Variants of a minibinder against a CBS domain-containing protein

Target, a CBS domain-containing protein: MSSSLHTVTTDTLVEDAAQLILDNNISSVLVVDEDNQLDGILTTTDFVRIVAKSQPKAQTTVQKYMTTDVITANAQDSIIDVAEQMTEHGFHHMPVVDEDEGVIGIIATSDLTAYLSRADQPTVA

Starting binder: SPPVEEMLKVAEKYLQHPEFRNHYNRLKRLRALGPYADEREVEMTIVRMVVVLFRIWKEEENQ

This is the structural model for those sequences.
């Protein structure tokens, strides 16, 4: 799980979300509400689609283009089960959520290699 | 991938902008490496292109 969590709100401009990705050298941003509950995710794949197919207004927000049908993990989930979900669905990133705290992190496929190398830690958190 | 190819086709309209052209050319060079390309650098180059495109689009909308 990545310890560097970067979130935005639905009203965030797509340009600003892209700049956040650059500034923090991350692969995606999570979109959350005021209670830190997940609304969606925005990745470089989304940016490619935006440019390739829609040519948006410069003032467009992440709400319009974010992915909303997001499969998430819980901190107690098995790393193997998470890896299987990511492989089955082609996800490169998977948010980690808690019922009370909301979004607490994100797992990238590179994180799975590190976890599996350490063998004795079967959960994502 | 087809979405990136379609993005590059759209992007050709903006090559008169030097900063954008530099990122476009970098992305083309990275893609020529195929599976040997550094995927992280590919992703960041795409995001740099997107940031510049939004700047260009903002400028065009204000004219």
């Amino acid at each position: 799980m990545s310890s560097s969590l970067h979130t935005v709100t639905t009203d965030t401009l797509v340009e600003d979300a892209a700049q956040l990705i650059l500034d923090n050298n991350i692969s995606s941003v999570l979109v959350v509400d005021e209670d830190n509950q997940l609304d969606g995710i925005l990745t470089t794949t989304d940016f490619v689609r935006i440019v390739a197919k829609s040519q948006p207004k410069a003032q467009t927000t992440v709400q319009k283009y974010m992915t909303t049908d997001v499969i998430t993990a819980n901190a107690q989930d098995s790393i193997i089960d998470v890896a299987e979900q990511m492989t089955e669905h082609g996800f490169h990133h998977m948010p980690v959520v808690d019922e009370d705290e909301g979004v607490i992190g994100i797992i990238a496929t590179s994180d799975l290699t590190a976890y599996l190398s350490r063998a004795d830690q079967p959960t994502v958190a | 991938s087809p979405p990136v190819e379609e993005m590059l086709k759209v992007a050709e309209k903006y090559l008169q902008h030097p900063e954008f052209r530099n990122h476009y050319n970098r992305l083309k060079r990275l893609r020529a490496l195929g599976p040997y390309a550094d995927e992280r650098e590919v992703e960041m180059t795409i995001v740099r292109m997107v940031v510049v495109l939004f700047r260009i689009w903002k400028e065009e909308e204000n004219q």

All structures, and every gain, loss or tie in binding, were computed rather than measured.

Trial 1 changed V to K at position 4 and V to F at position 10, where the valines had touched target V48 and A52, respectively. Once these edits were made, the predicted interaction was severely undermined. No reliable pose emerged; charge or bulk may have been hard to accommodate against these small nonpolar residues.

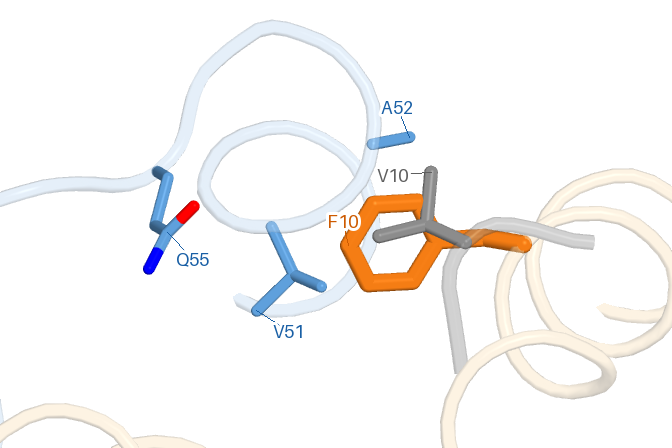
V to F at position 10 near target V51, A52 and Q55, with the old side chain gray, the new one orange and target residues blue. Throughout, dashed lines are the polar contacts of just the one model drawn; only those that persist from model to model count as bonds in the text.

Trial 2 changed E to D at position 43 and F to H at position 54. The glutamate had hydrogen-bonded to target S27, and the phenylalanine had contacted target V14, E15, P56, A58 and T60. With these edits, predicted affinity fell sharply. The binder could not be placed reliably, perhaps because aspartate lacked reach or histidine was too polar.

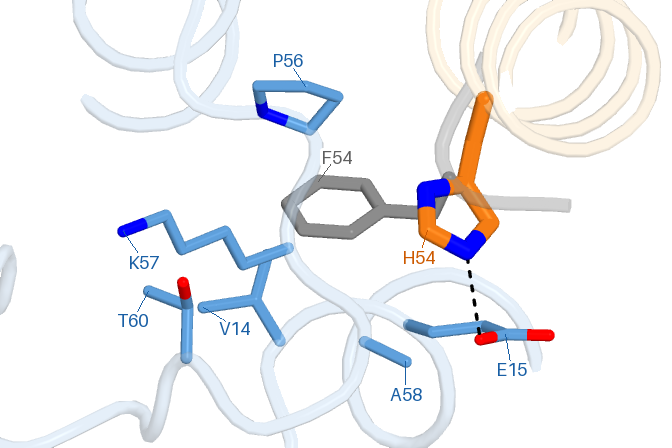
F to H at position 54, with target V14, E15 and P56.

Trial 3 changed V to Y at position 51 and W to I at position 57. The valine had touched target A18 and L22, the tryptophan target P56. For predicted binding, the pair was highly beneficial, and it became the running best. Binder Y51 added target E15 and a hydrogen bond to Q19, while binder I57 lay along target P56, K57 and A58. Wider coverage at either site may have helped.

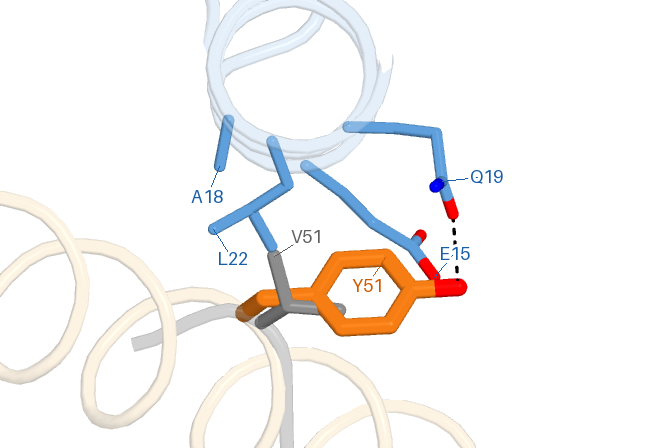
V to Y at position 51, with target E15, A18, Q19 and L22.

Trial 4 changed F to L at position 20, which had no lasting target contact, and I to W at position 57, against the target's P56 loop. Were the binder to take on both, the expected result would be a large loss of binding. Binder W57 met target V51, Q55 and P56, while binder L20 stayed off the interface. The contacts offered no clear explanation; the phenylalanine may have supported the binder's own fold.

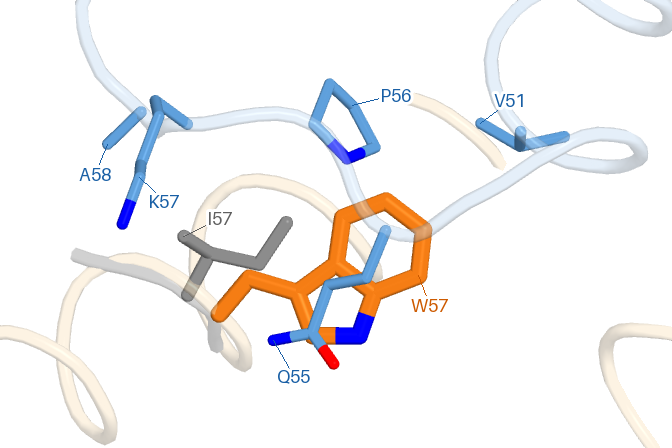
I to W at position 57, with target V51, Q55 and P56.

In trial 5 the binder was altered by Y to M at position 14 and E to Y at position 39. The old tyrosine had rested on target V51, and the glutamate had grazed target H92. The modelled grip was greatly loosened. Neither replacement engaged the target steadily, but the modest contact changes left the size of the loss unexplained.

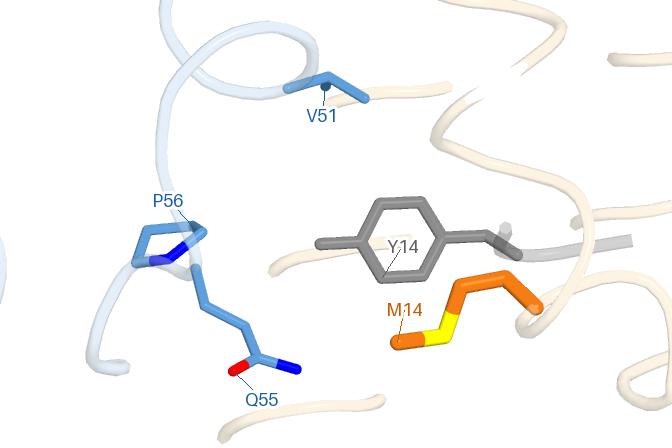
Y to M at position 14, with target V51, Q55 and P56.

Trial 6 changed V to K at position 10, which had touched target V51 and A52, and K to F at position 58, which had formed a salt bridge with target E15. The substitutions reduced predicted affinity. Binder K10 hydrogen-bonded to the backbone of target A52, and binder F58 touched only target A58. Losing the charge pair plausibly contributed.

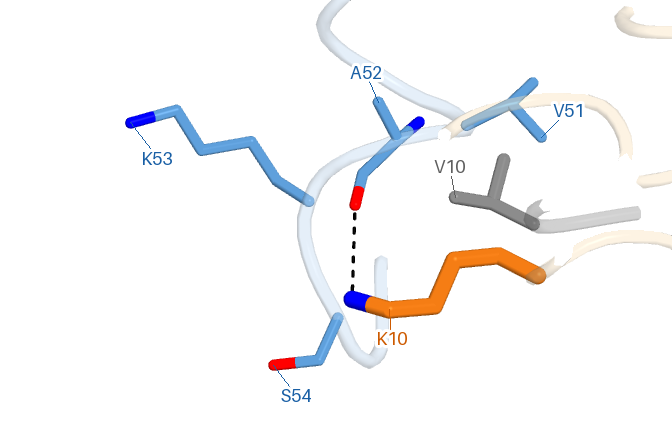
V to K at position 10, with the old binder laid onto the new pose beside target V51 and A52.

Trial 7 changed E to P at position 39, barely in reach of target H92, and Y to V at position 51, which had spanned target E15, A18, Q19 and L22. Once both were made, the computed interaction was undermined. Binder V51 lost target E15 and the hydrogen bond to Q19, and binder P39 made no stable contact. Shorter reach, or proline disturbing its helix, could have been responsible.

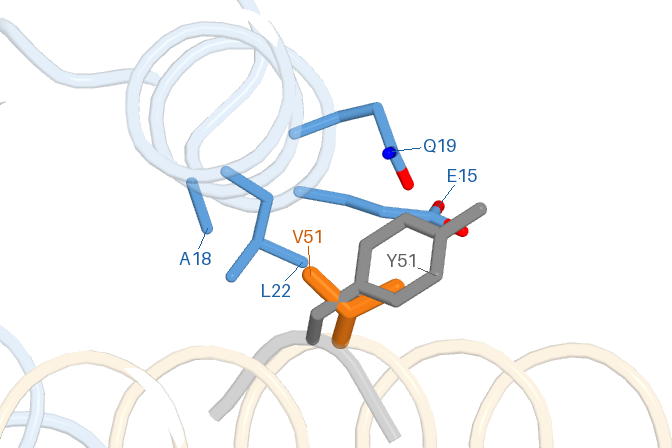
Y to V at position 51, with target E15, A18, Q19 and L22.

Trial 8 changed V to W at position 47, seated among target A18, I21, L22 and F47, and I to L at position 57, on the target's P56 loop. With these edits, predicted affinity fell steeply. Binder W47 added target T43 and a hydrogen bond to T44, but binder L57 lost target K57. Despite its added contacts, the rigid indole may have been too bulky for this patch.

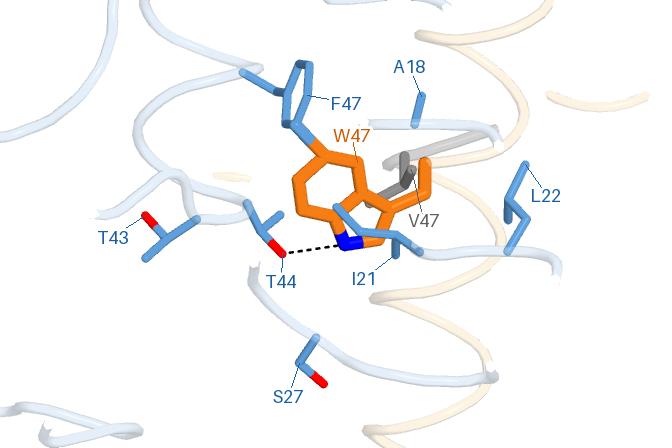
V to W at position 47, with target I21, L22, T44 and F47.

Trial 9 changed Y to L at position 14 and V to D at position 50, which had touched target V51 and F47, respectively. For predicted binding, the pair was very harmful. No trustworthy pose resulted. Burying a carboxylate against an aromatic ring would probably be costly, though that edit was not tested alone.

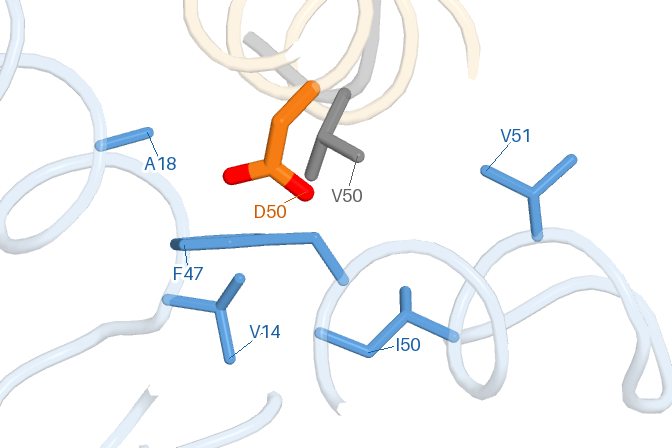
V to D at position 50, with the variant laid onto the earlier design's pose near target F47, I50 and V51.

Trial 10 changed E to R at position 6, which had leaned on target V48, and E to D at position 61, which had hydrogen-bonded to the backbone of target A58. Were the binder to adopt both, the predicted result would be much weaker binding. Binder R6 shifted to target A52, and binder D61 scarcely reached target A58. Aspartate was possibly too short, though the charge reversal could also have mattered.

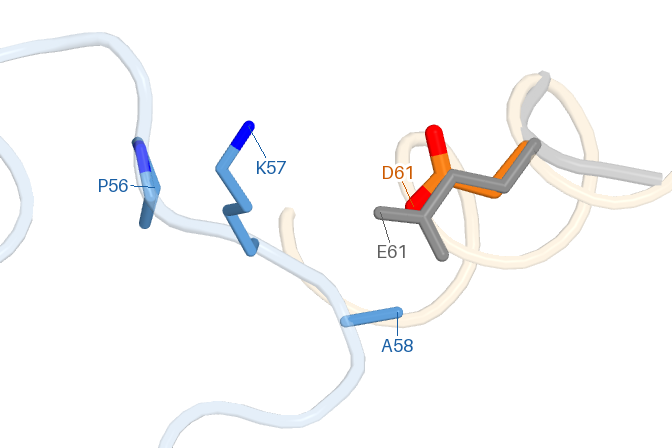
E to D at position 61, with target P56, K57 and A58.

In trial 11 the binder was altered by M to T at position 7 and I to Q at position 57. The methionine had covered target V48 and V51, the isoleucine target P56 through A58. The computed grip was loosened drastically. The pose was uncertain, but both edits made nonpolar contact residues polar, a likely cost.

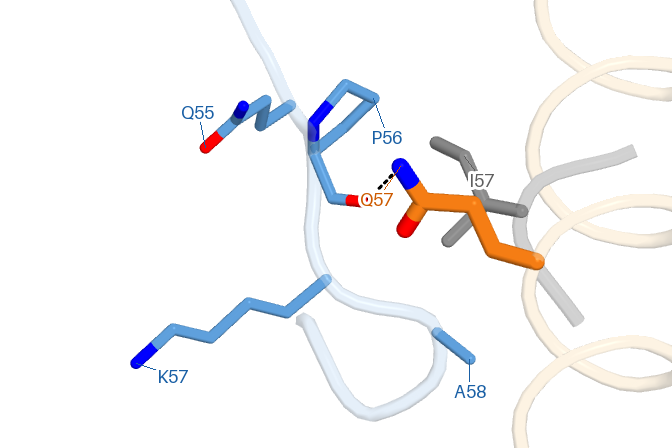
I to Q at position 57, with target Q55, P56, K57 and A58.

Trial 12 changed R to E at position 48, against target L22, and K to Y at position 58, the partner of target E15. The substitutions greatly reduced predicted affinity. Contacts with target L22 and A58 persisted, but the salt bridge vanished. Both edits removed positive charge, which probably suited this acidic target helix poorly.

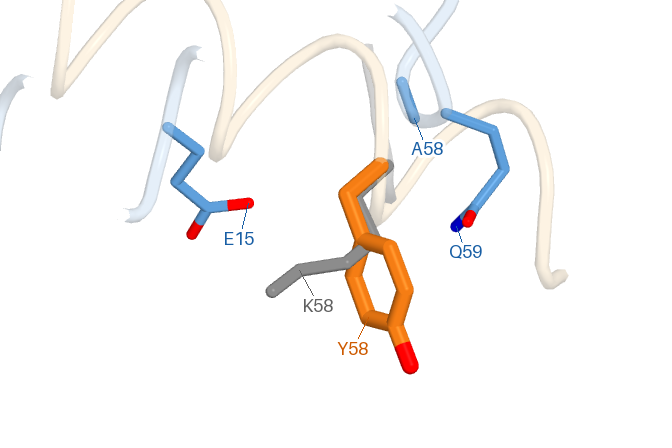
K to Y at position 58, with target E15, A58 and Q59.

Trial 13 changed E to V at position 43 and Y to Q at position 51, which had hydrogen-bonded to target S27 and Q19, respectively. Once these were made, the modelled interaction was badly undermined. Binder V43 rested on target S27 and T44. Binder Q51 kept the bond to target Q19 but lost E15 and A18. Valine's weaker helix preference or glutamine's smaller surface may have been the cause.

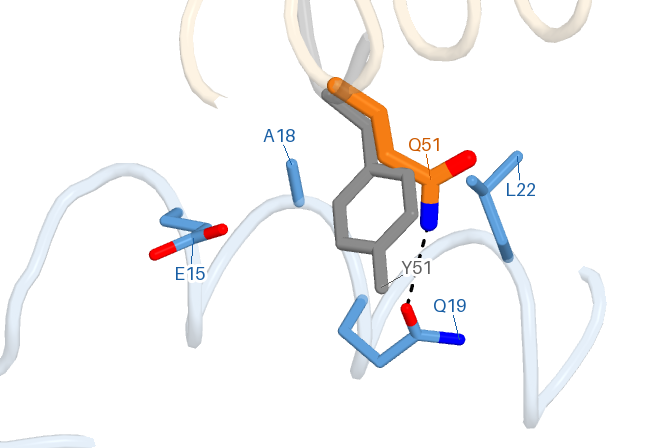
Y to Q at position 51, with target E15, A18, Q19 and L22.

Trial 14 changed K to L at position 13, which had hydrogen-bonded to the target backbone at V51 and K53, and E to T at position 43, the partner of target S27. With these edits, predicted affinity fell. Binder L13 left the interface, and binder T43 merely touched target S27. The lost backbone bonds or a short, branched residue in the helix might explain it.

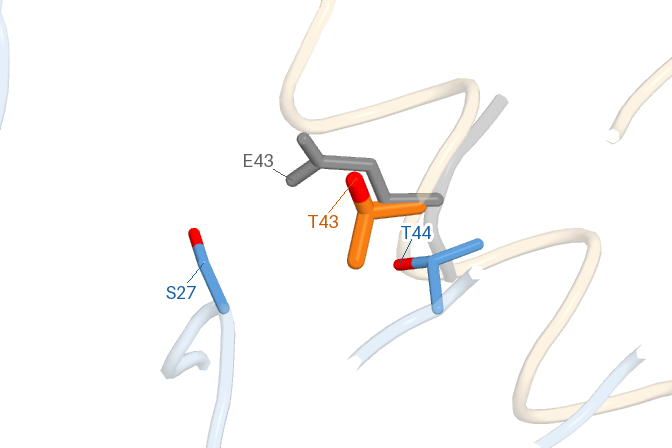
E to T at position 43, with target S27 and T44.

Trial 15 changed V to M at position 47, among target A18, I21, L22 and F47, and I to W at position 57, along target P56 through A58. For predicted binding, the pair was beneficial, and it became the running best. Binder M47 kept the valine's partners and added target T44, while binder W57 met target V51, Q55 and P56. Flexible methionine may have fitted where tryptophan had not, though neither edit was isolated. Binder W57 was evidently tolerable here, pointing suspicion in trial 4 toward position 20.

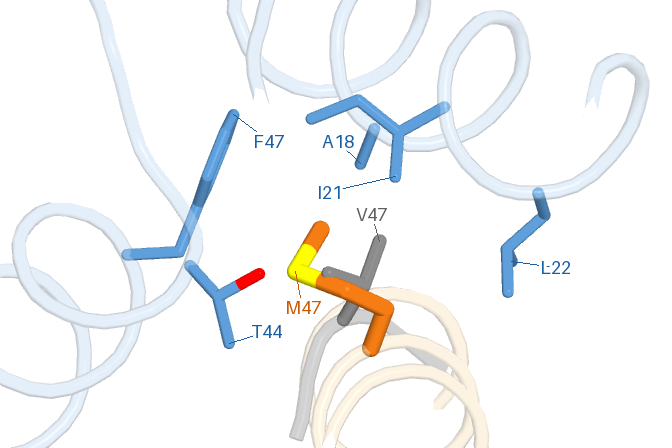
V to M at position 47, with target A18, I21, L22, T44 and F47.

Trial 16 changed R to N at position 40, hydrogen-bonded to the backbone of target N25, and R to K at position 55, which had brushed target E15. Were the binder to take on both, essentially no change in binding would be expected, so they were not kept. Binder N40 still bonded to target N25, and binder K55 remained peripheral, suggesting that both roles were preserved.

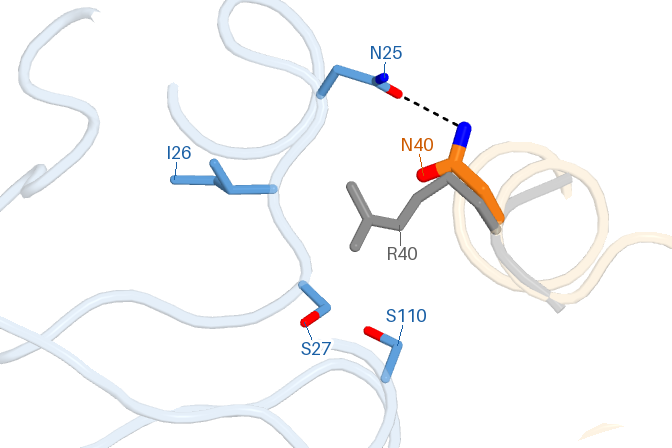
R to N at position 40, with target N25, I26 and S27.

In trial 17 the binder was altered by E to K at position 43 and E to R at position 60, which had hydrogen-bonded to target S27 and Q55, respectively. Its predicted grip stayed about as it was, and the running best stood. Binder K43 touched only target T44, and binder R60 had no regular partner. Neither original hydrogen bond seemed essential.

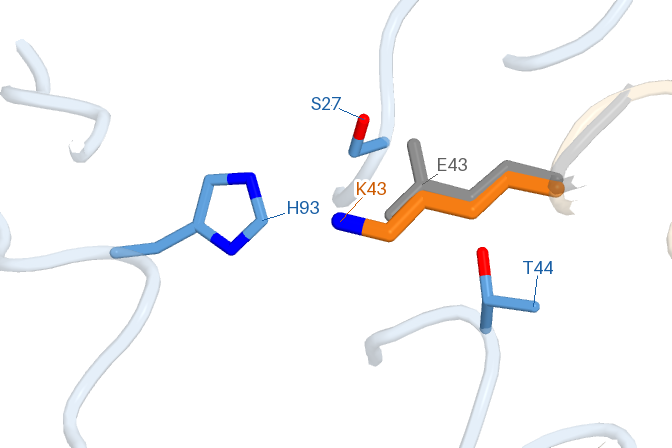
E to K at position 43, with target S27, T44 and H93.

Trial 18 changed M to L at position 7, on target V48 and V51, and Y to R at position 51, on target E15, Q19 and L22. The substitutions were roughly neutral for predicted affinity and were not carried forward. Binder L7 retained target V48, while binder R51 lay against target L22 and hydrogen-bonded to Q19. Arginine's long chain and polar tip may have stood in for tyrosine.

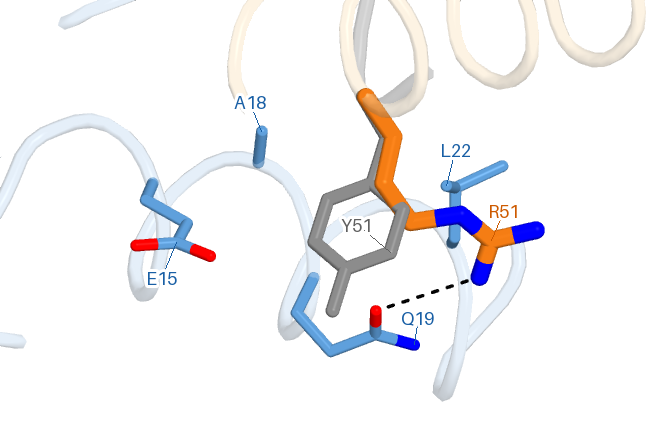
Y to R at position 51, with target E15, A18, Q19 and L22.

The overall best was the design from trial 15, predicted to bind far better than the start. Its net edits were V to M at position 47 and V to Y at position 51, since position 57 had returned to tryptophan.

Final binder: SPPVEEMLKVAEKYLQHPEFRNHYNRLKRLRALGPYADEREVEMTIMRMVYVLFRIWKEEENQ

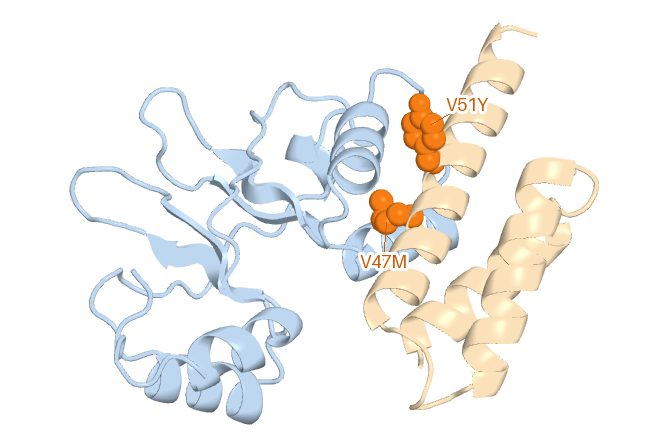
The final complex, with the target pale blue, the binder pale orange and side chains that differ from the start as orange spheres.

The predictions favored an interface carried mainly by the binder's third helix, although paired edits left each position's preference an inference. At its center, they favored flexible, nonpolar M47 against target A18, I21, L22 and F47, with hydrophobic binder V50 and F54 nearby. Binder position 51 suited a long side chain with a polar tip, tyrosine or arginine, across target Q19 and L22, and position 57 suited tryptophan or isoleucine on target P56. Further along, the predictions favored binder K58 paired with target E15, and binder E61 reaching the backbone of target A58. On the binder's first helix, they favored methionine or leucine at position 7 and valine at 10, facing target V48 through A52.

Binder positions 40, 55 and 60 accepted other polar residues, and 43 accepted a long side chain of either charge. The predictions argued against polar replacements at binder positions 7, 50, 54 and 57, tryptophan at 47, shorter residues at 43, 51 and 61, loss of positive charge near target E15, and assuming that a residue off the interface, such as binder F20, is free to change.